Q: What surface does this nanobody cover on its target, small ribosomal subunit protein bS6 from Eubacteriales?

The target sequence is: MNKYELVYVLSTTQGDEAVAAASEKVQALVASKGTVTNVEEWGRRKLAYEIRDEKEGFYVVVNFEAAADAPYEIDRILKINEDVLRYLLIRKDN

The starting nanobody is: EVQLVESGGGVVQPGGSLRLSCVASRISYSLFSVAWYRQTPGNQRDWLATIAFSEFTDYADSVKGRFTVSRDNAKNTVYLQMNSLRPEDTALYYCRDNFFDYWGQGTLVTVSS

The two are predicted to dock like this:
């Protein structure tokens, strides 16, 4: 089992309920591949640059533990998720 | 547009210390995964250290034990503490936002007697 950190940014254009649903979907995806150990919602923040004509997003940080193949599946699914503007997945090995 | 701003560079004697800072130009933008690099004339940028939002850190062998990357999330700032500086550490130092793949303009560190 390895430790990971996922940061993702959700589109906010469809309102707070849509953001919450999108976040739950991403968290469910992570939970289906491993064990979530922490979730921090940072909320609405400015993007470094526009993505899909959007200037802000809803930021969430998830720490989880999973087998080494889990990041590939998470990455594959997040790449095609229209609610996710940007994400970064980091393996935390010491 | 958000920009990264490095600061804290300067001239220091061998064996000395400096602390570099990396901030975003807008308070509403959060730094999550940040890396430090350095560049000497005629060379590519060399990776030095990375810090994740969770404060997990990783270092290049050339700086392990001498450099420490840290963060203060309340100030939205990432630091590079450089100790036991050597003349070969003279370089232009950059921070990079790994989340958006975005660089600062750099801060110059000169180690010379």
């Amino acid at each position: 089992m390895n430790k990971y950190e996922l940061v993702y940014v959700l589109s906010t254009t469809q309102g707070d309920e849509a953001v919450a649903a999108a976040s739950e979907k991403v968290q469910a995806l992570v939970a289906s591949k491993g064990t979530v150990t922490n979730v921090e919602e940072w909320g609405r923040r400015k993007l470094a640059y526009e993505i899909r004509d959007e200037k802000e997003g809803f930021y969430v940080v998830v720490n989880f533990e999973a087998a080494a193949d889990a990041p590939y599946e998470i990455d594959r699914i997040l790449k095609i998720n229209e609610d996710v503007l940007r994400y970064l997945l980091i393996r935390k090995d010491n | 547009e958000v920009q990264l701003v490095e600061s804290g560079g300067g001239v220091v004697q061998p064996g000395g210390s400096l602390r570099l800072s990396c901030v975003a130009s807008r308070i509403s933008y959060s730094l999550f995964s940040v890396a430090w690099y350095r560049q000497t004339p005629g060379n590519q940028r060399d990776w030095l250290a990375t810090i994740a939002f969770s404060e997990f850190t990783d270092y290049a062998d050339s700086v392990k034990g001498r450099f420490t990357v840290s963060r203060d999330n309340a100030k939205n700032t990432v630091y590079l503490q450089m100790n036991s500086l050597r003349p070969e550490d003279t370089a232009l130092y950059y921070c990079r936002d790994n989340f958006f793949d975005y660089w600062g303009q750099g801060t110059l560190v000169t180690v010379s007697s």

A: It covers a face of strands, including the target's Val7, Trp42, Tyr59 and Val61, and the adjoining loop from Leu47 to Ile51. Every structure and binding verdict here comes from computation rather than experiment. Numbering runs sequentially along each chain, without an antibody scheme. Mutations are in the nanobody, and the residues they touch are the target's. Each variant is compared with the template, the best design so far.

Q: Tyr29 in CDR1 rests on Leu47 and Ala48, while Asn98 in CDR3 grazes Leu88. Is predicted binding tighter or looser after Tyr29 to Val with Asn98 to Ala?

A: Looser. The variant has no reliable pose. Valine may be too short to cover the target's loop, but the two effects can't be separated.

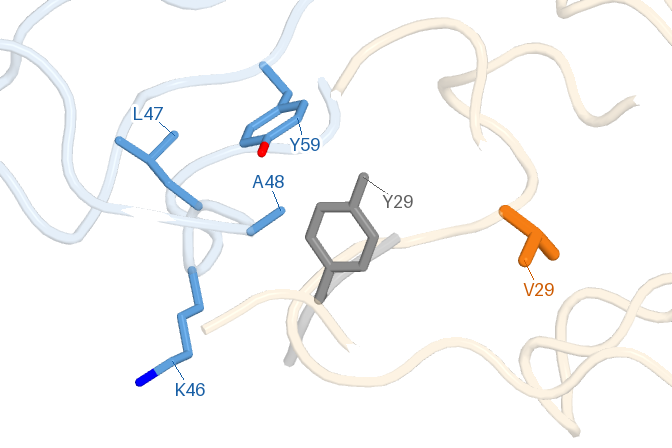
Tyr29 to Val is overlaid on the template's pose near the target's Leu47 and Ala48, with the old side chain gray, the new orange and target residues blue. In every panel, a dashed line is a polar contact in that particular model; the text follows the consensus of the predictions, so the two can differ.

Q: Ser30 in CDR1 brushes Trp42 and Arg45. Is Ser30 to Lys worth pursuing?

A: No, it is predicted to bind worse, and its placement is uncertain. A long, positive side chain may be unwelcome beside the target's Arg45.

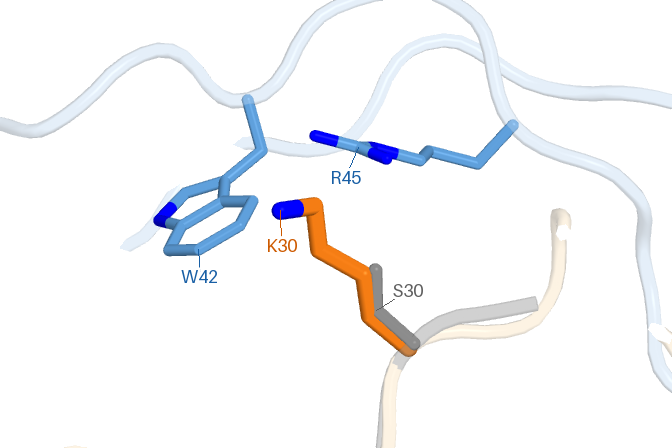
Ser30 to Lys is overlaid on the template's pose by the target's Trp42 and Arg45.

Q: Phe32 in CDR1 covers Val7, Trp42, Tyr59 and Val61. Phe99 in CDR3 contacts Val7, Val9 and Arg86 through Leu88. State whether Phe32 to Glu with Phe99 to Gly is favourable for binding.

A: Unfavourable, by prediction, with no dependable pose. Putting a charge on a greasy patch and removing a side chain could each cost hydrophobic packing.

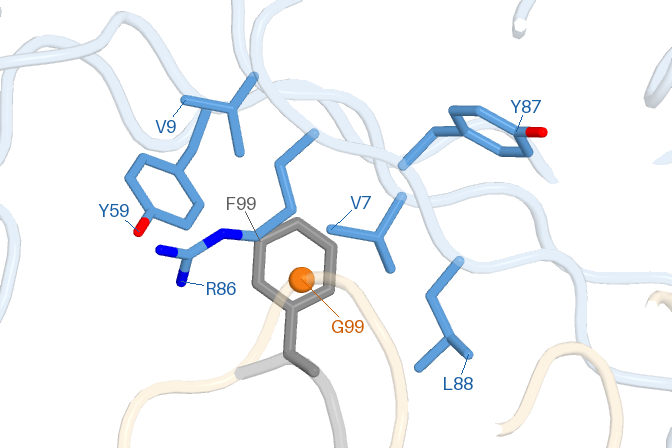
Phe99 to Gly is shown with the target's Val7, Val9 and Arg86 through Leu88.

Q: Tyr102 in CDR3 has no lasting target contact. Tighter or looser after Tyr102 to Ile?

A: Tighter, as modelled, so this becomes the template. Ile102 settles against the target's Tyr49, probably adding nonpolar contact along the loop.

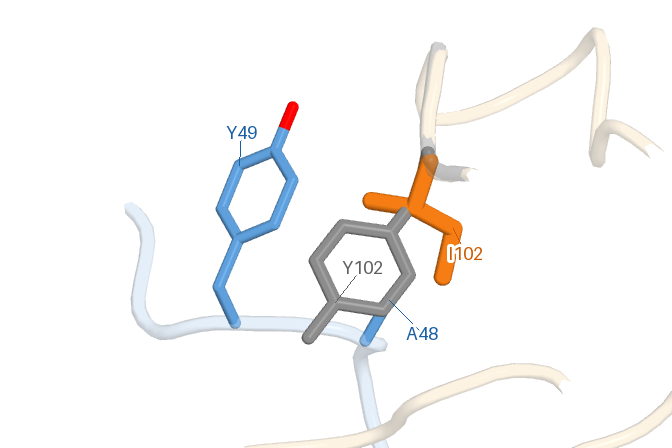
Tyr102 to Ile is shown beside the target's Ala48 and Tyr49.

Q: Phe56 in CDR2 lies on Lys92 and Asp93. Phe100 in CDR3 contacts Leu47, Ala48, Tyr49 and Tyr59, with a backbone hydrogen bond to Tyr49. Is Phe56 to Ala with Phe100 to Trp worth pursuing?

A: No, predicted binding is far worse, and no clear pose emerges. Alanine may give up packing, tryptophan may crowd the loop, or both.

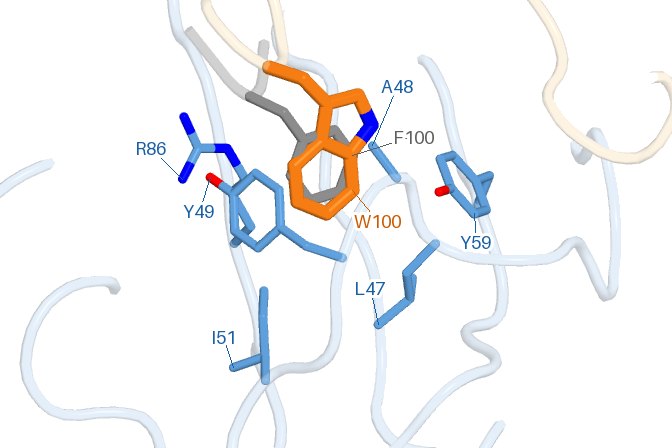
Phe100 to Trp is shown with the target's Leu47 through Tyr49, Ile51 and Tyr59.

Q: Back at Tyr29, on Leu47 and Ala48, is Tyr29 to Phe favourable or unfavourable?

A: Strongly unfavourable in the prediction, without a trustworthy pose. Only a hydroxyl is removed, and the template's contacts don't explain so large a drop.

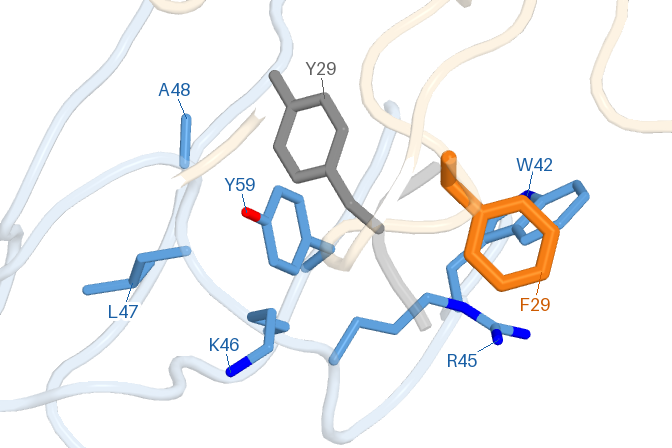
Tyr29 to Phe is overlaid on the template's pose near the target's Lys46 through Ala48.

Q: Asp58 in CDR2 makes no steady target contact. Tighter or looser after Asp58 to Asn?

A: Neither, really, in the model, so the template stays. Asn58 also sits clear of the target, which probably explains why losing the charge matters little.

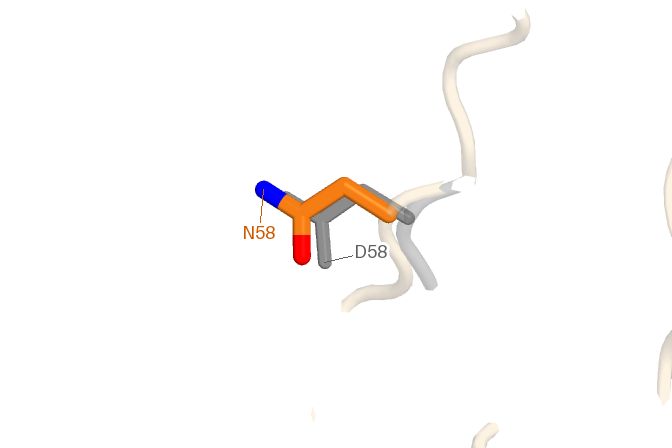
Asp58 to Asn is shown with no target residue close enough to draw.

Q: Is Tyr29 to Met, again at the contact with Leu47 and Ala48, worth pursuing?

A: No, it is expected to bind far worse, and its pose is unresolved. A flexible chain may be a poor substitute for a flat ring, though phenylalanine's result shows that a ring alone isn't enough in this template.

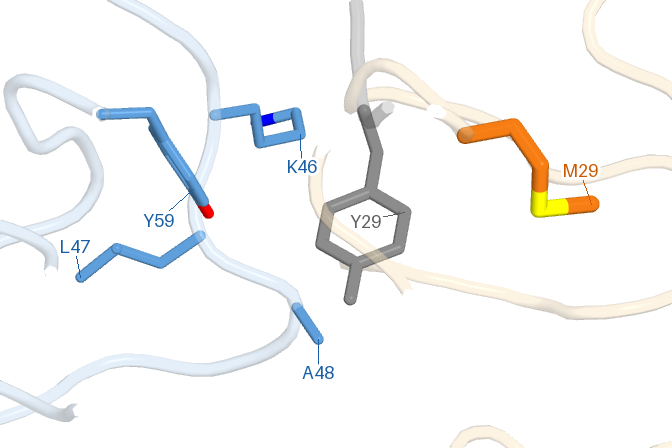
Tyr29 to Met is overlaid on the template's pose near the target's Leu47 and Ala48.

Q: Phe99 contacts Val7, Val9, Tyr59 and Arg86 through Leu88, with a backbone hydrogen bond to Arg86. Is Phe99 to Leu favourable or unfavourable?

A: Strongly favourable, by prediction, and it joins Ile102 in the template. Leu99 keeps Val7, Tyr59, Arg86 and Tyr87 but loses the other contacts and the hydrogen bond. The nanobody's Phe100 now reaches the target's Ile51, so a smaller hydrophobic neighbour may let CDR3 seat better.

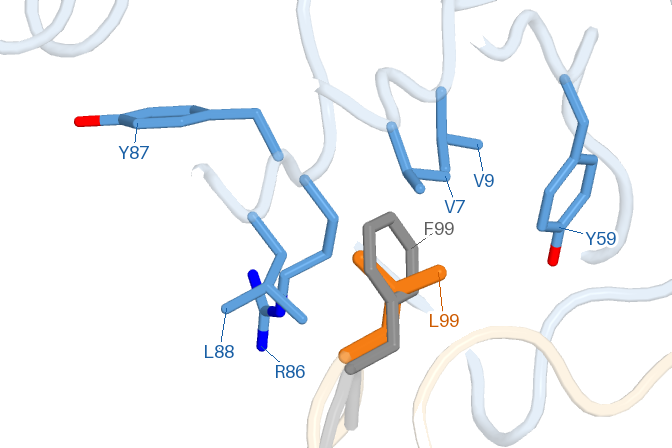
Phe99 to Leu is shown among the target's Val7, Tyr59, Arg86 and Tyr87.

Q: Tyr29 lies on Leu47 and Ala48, while Phe100 spans Leu47 through Tyr49, Ile51, Tyr59 and Arg86. Tighter or looser after Tyr29 to Phe with Phe100 to Leu?

A: Much looser, as computed. Both positions lose Leu47, and Leu100 also loses Ile51 and Tyr59. The nanobody's Ile102 gains Ala48, but its framework Val2 loses a backbone hydrogen bond there. The hold on the loop appears to loosen.

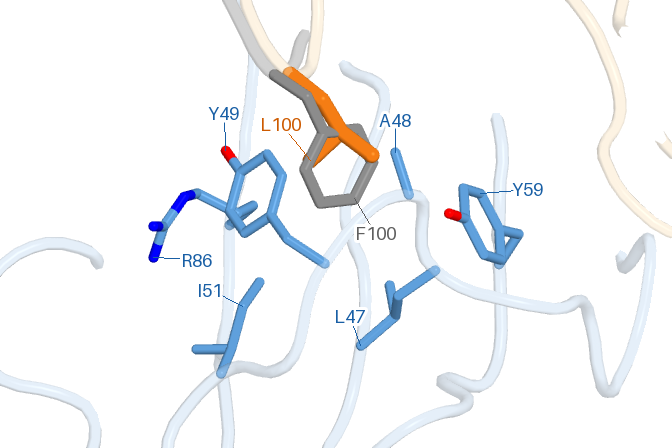
Phe100 to Leu is shown with the target's Leu47, Tyr49, Ile51 and Tyr59.

Q: Phe32 covers Val7, Trp42, Tyr59 and Val61, and Phe100 bridges the loop and Tyr59. Is Phe32 to Ile with Phe100 to Leu worth pursuing?

A: No, predicted binding is far worse. Ile32 misses Val61, and Leu100 again misses Leu47, Ile51 and Tyr59. The nanobody's Ser30 gains Trp42, while its Tyr29 slips off Leu47. The repeated losses suggest leucine is too small at position 100, though it is never changed alone.

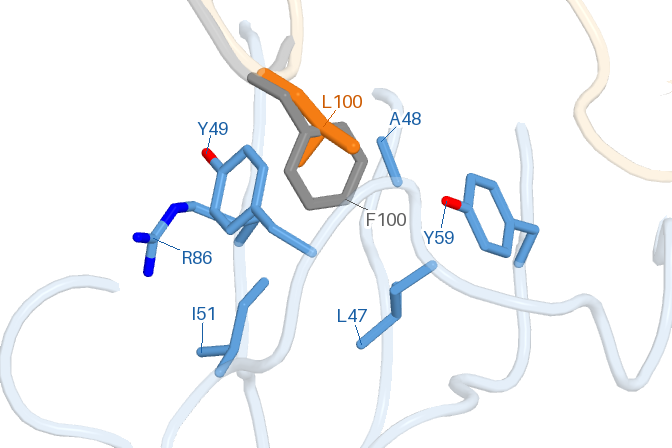
Phe100 to Leu is shown against the target's Leu47 through Tyr49, Tyr59 and Arg86.

Q: Ser28 in CDR1 only skims Arg45 and Lys46. Is Ser28 to Thr favourable or unfavourable?

A: Neither; it looks neutral in the prediction and isn't kept. Threonine skims the same residues, so its extra methyl seems to add little.

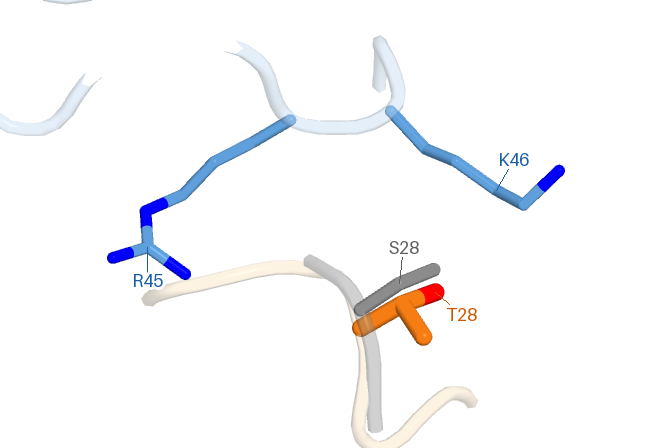
Ser28 to Thr is shown beside the target's Arg45 and Lys46.

Q: Phe53 in CDR2 rests on Glu40, Trp42 and Val61, its backbone hydrogen-bonded to Glu5. Leu99 touches Val7, Tyr59, Arg86 and Tyr87. Tighter or looser after Phe53 to Tyr with Leu99 to Ala?

A: Far looser, by prediction, with no settled pose. Alanine probably leaves a hydrophobic gap, although the tyrosine may share the blame.

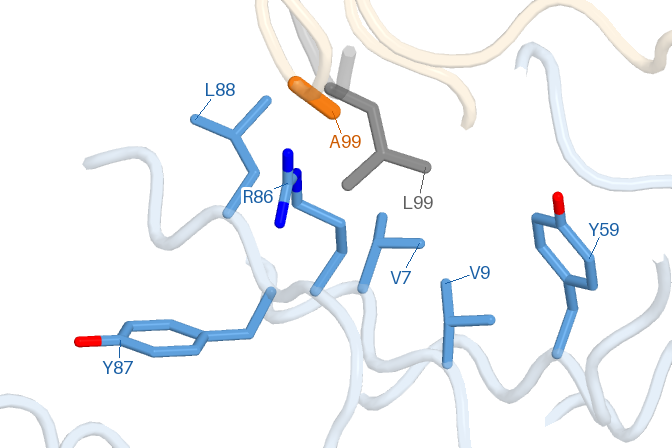
Leu99 to Ala is overlaid on the template's pose near the target's Val7, Tyr59 and Tyr87.

Q: From those same contacts, is Phe53 to Leu with Leu99 to Met worth pursuing?

A: No, it is modelled to bind worse. Leu53 loses Glu40, and Met99 gains Leu88 but gives up Tyr59 and Arg86. The nanobody's Ser30 picks up Trp42. Both replacements are hydrophobic, so shape seems to matter too.

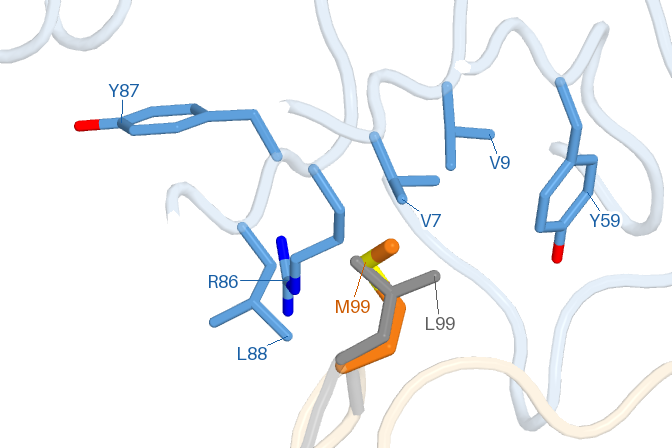
Leu99 to Met is shown with the target's Val7, Tyr59 and Arg86 through Leu88.

Q: Tyr29 sits on Leu47 and Ala48, and Ala52 in CDR2 lightly touches Glu5 and Ile90. Is Tyr29 to Phe with Ala52 to Ser favourable or unfavourable?

A: Favourable, as predicted, and both enter the template. Phe29 keeps both loop contacts, while Ser52 hydrogen-bonds to the target's Glu5. A hydroxyl suits that carboxylate and may explain the gain, but serine isn't tested alone. Phe29 fared badly before, so its effect may depend on the surrounding mutations.

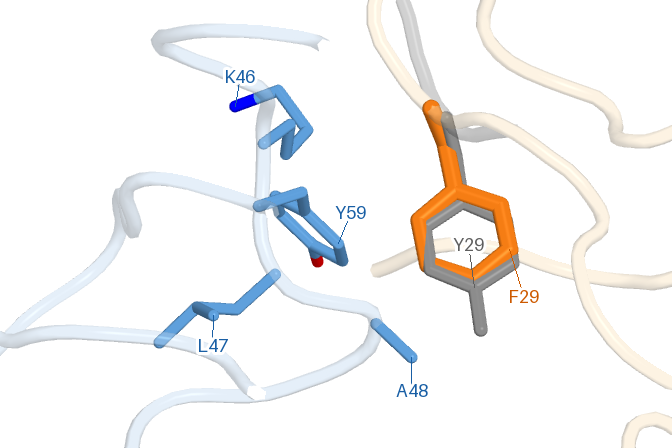
Tyr29 to Phe is shown with the target's Leu47, Ala48 and Tyr59.

Q: Ser30 brushes Trp42 and Arg45, and Phe53 rests on Glu40, Trp42 and Val61. Tighter or looser after Ser30 to Arg with Phe53 to Tyr?

A: Looser, in the model, even though Arg30 leans on Trp42 and Tyr53 adds hydrogen bonds to Glu40 and Trp42. The contacts don't explain the loss. As with lysine, positive charge near the target's Arg45 is a possible cause.

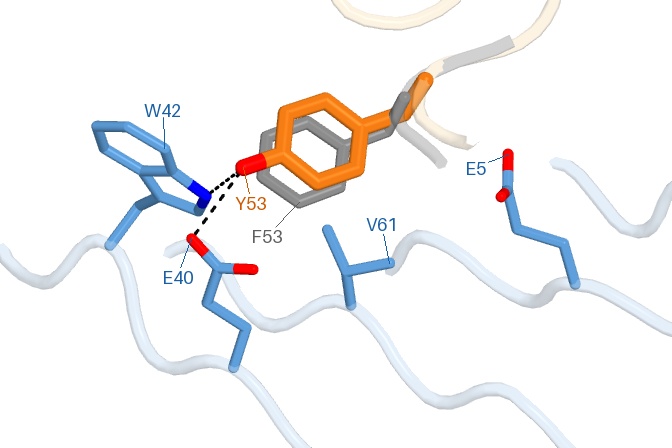
Phe53 to Tyr is shown with the target's Glu5, Glu40, Trp42 and Val61.

Q: Which design is best overall?

A: The one carrying Tyr29 to Phe, Ala52 to Ser, Phe99 to Leu and Tyr102 to Ile. It has a confidently modelled interface and is predicted to bind far better than the start.

Its sequence is: EVQLVESGGGVVQPGGSLRLSCVASRISFSLFSVAWYRQTPGNQRDWLATISFSEFTDYADSVKGRFTVSRDNAKNTVYLQMNSLRPEDTALYYCRDNLFDIWGQGTLVTVSS

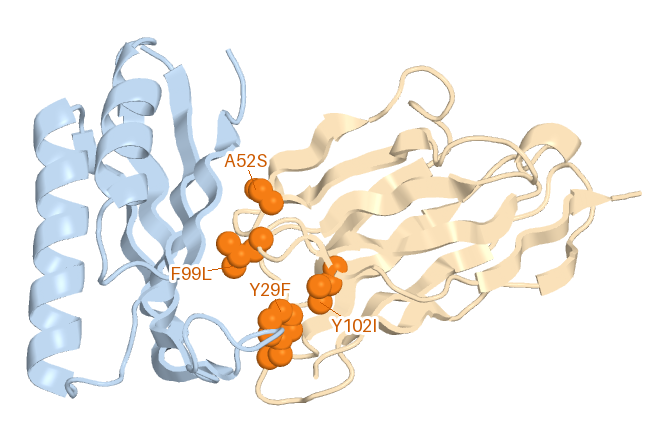
The final complex shows the target in pale blue, the nanobody in pale orange and the changed side chains as orange spheres.

Q: What does this target want from a binder?

A: The predictions favour hydrophobic cover with polar anchors at the edges. On the strands, the nanobody's Phe32 and Phe53 cover the target's Trp42 and Val61, while leucine suits position 99, against Tyr59 and Tyr87. The target's loop takes a ring at nanobody position 29, phenylalanine at 100 and isoleucine at 102, plus backbone hydrogen bonds from Val2, Ser28 and Phe100. The nanobody's Ser52 and Ser54 offer hydroxyls to the target's Glu5, and its Phe56 covers Lys92 and Asp93.

The predictions argue against long positive side chains at position 30 and non-aromatic ones at 29. They also discourage replacing Phe32, Phe53 or Phe100, or shrinking position 99 below leucine, though that evidence comes from paired mutations.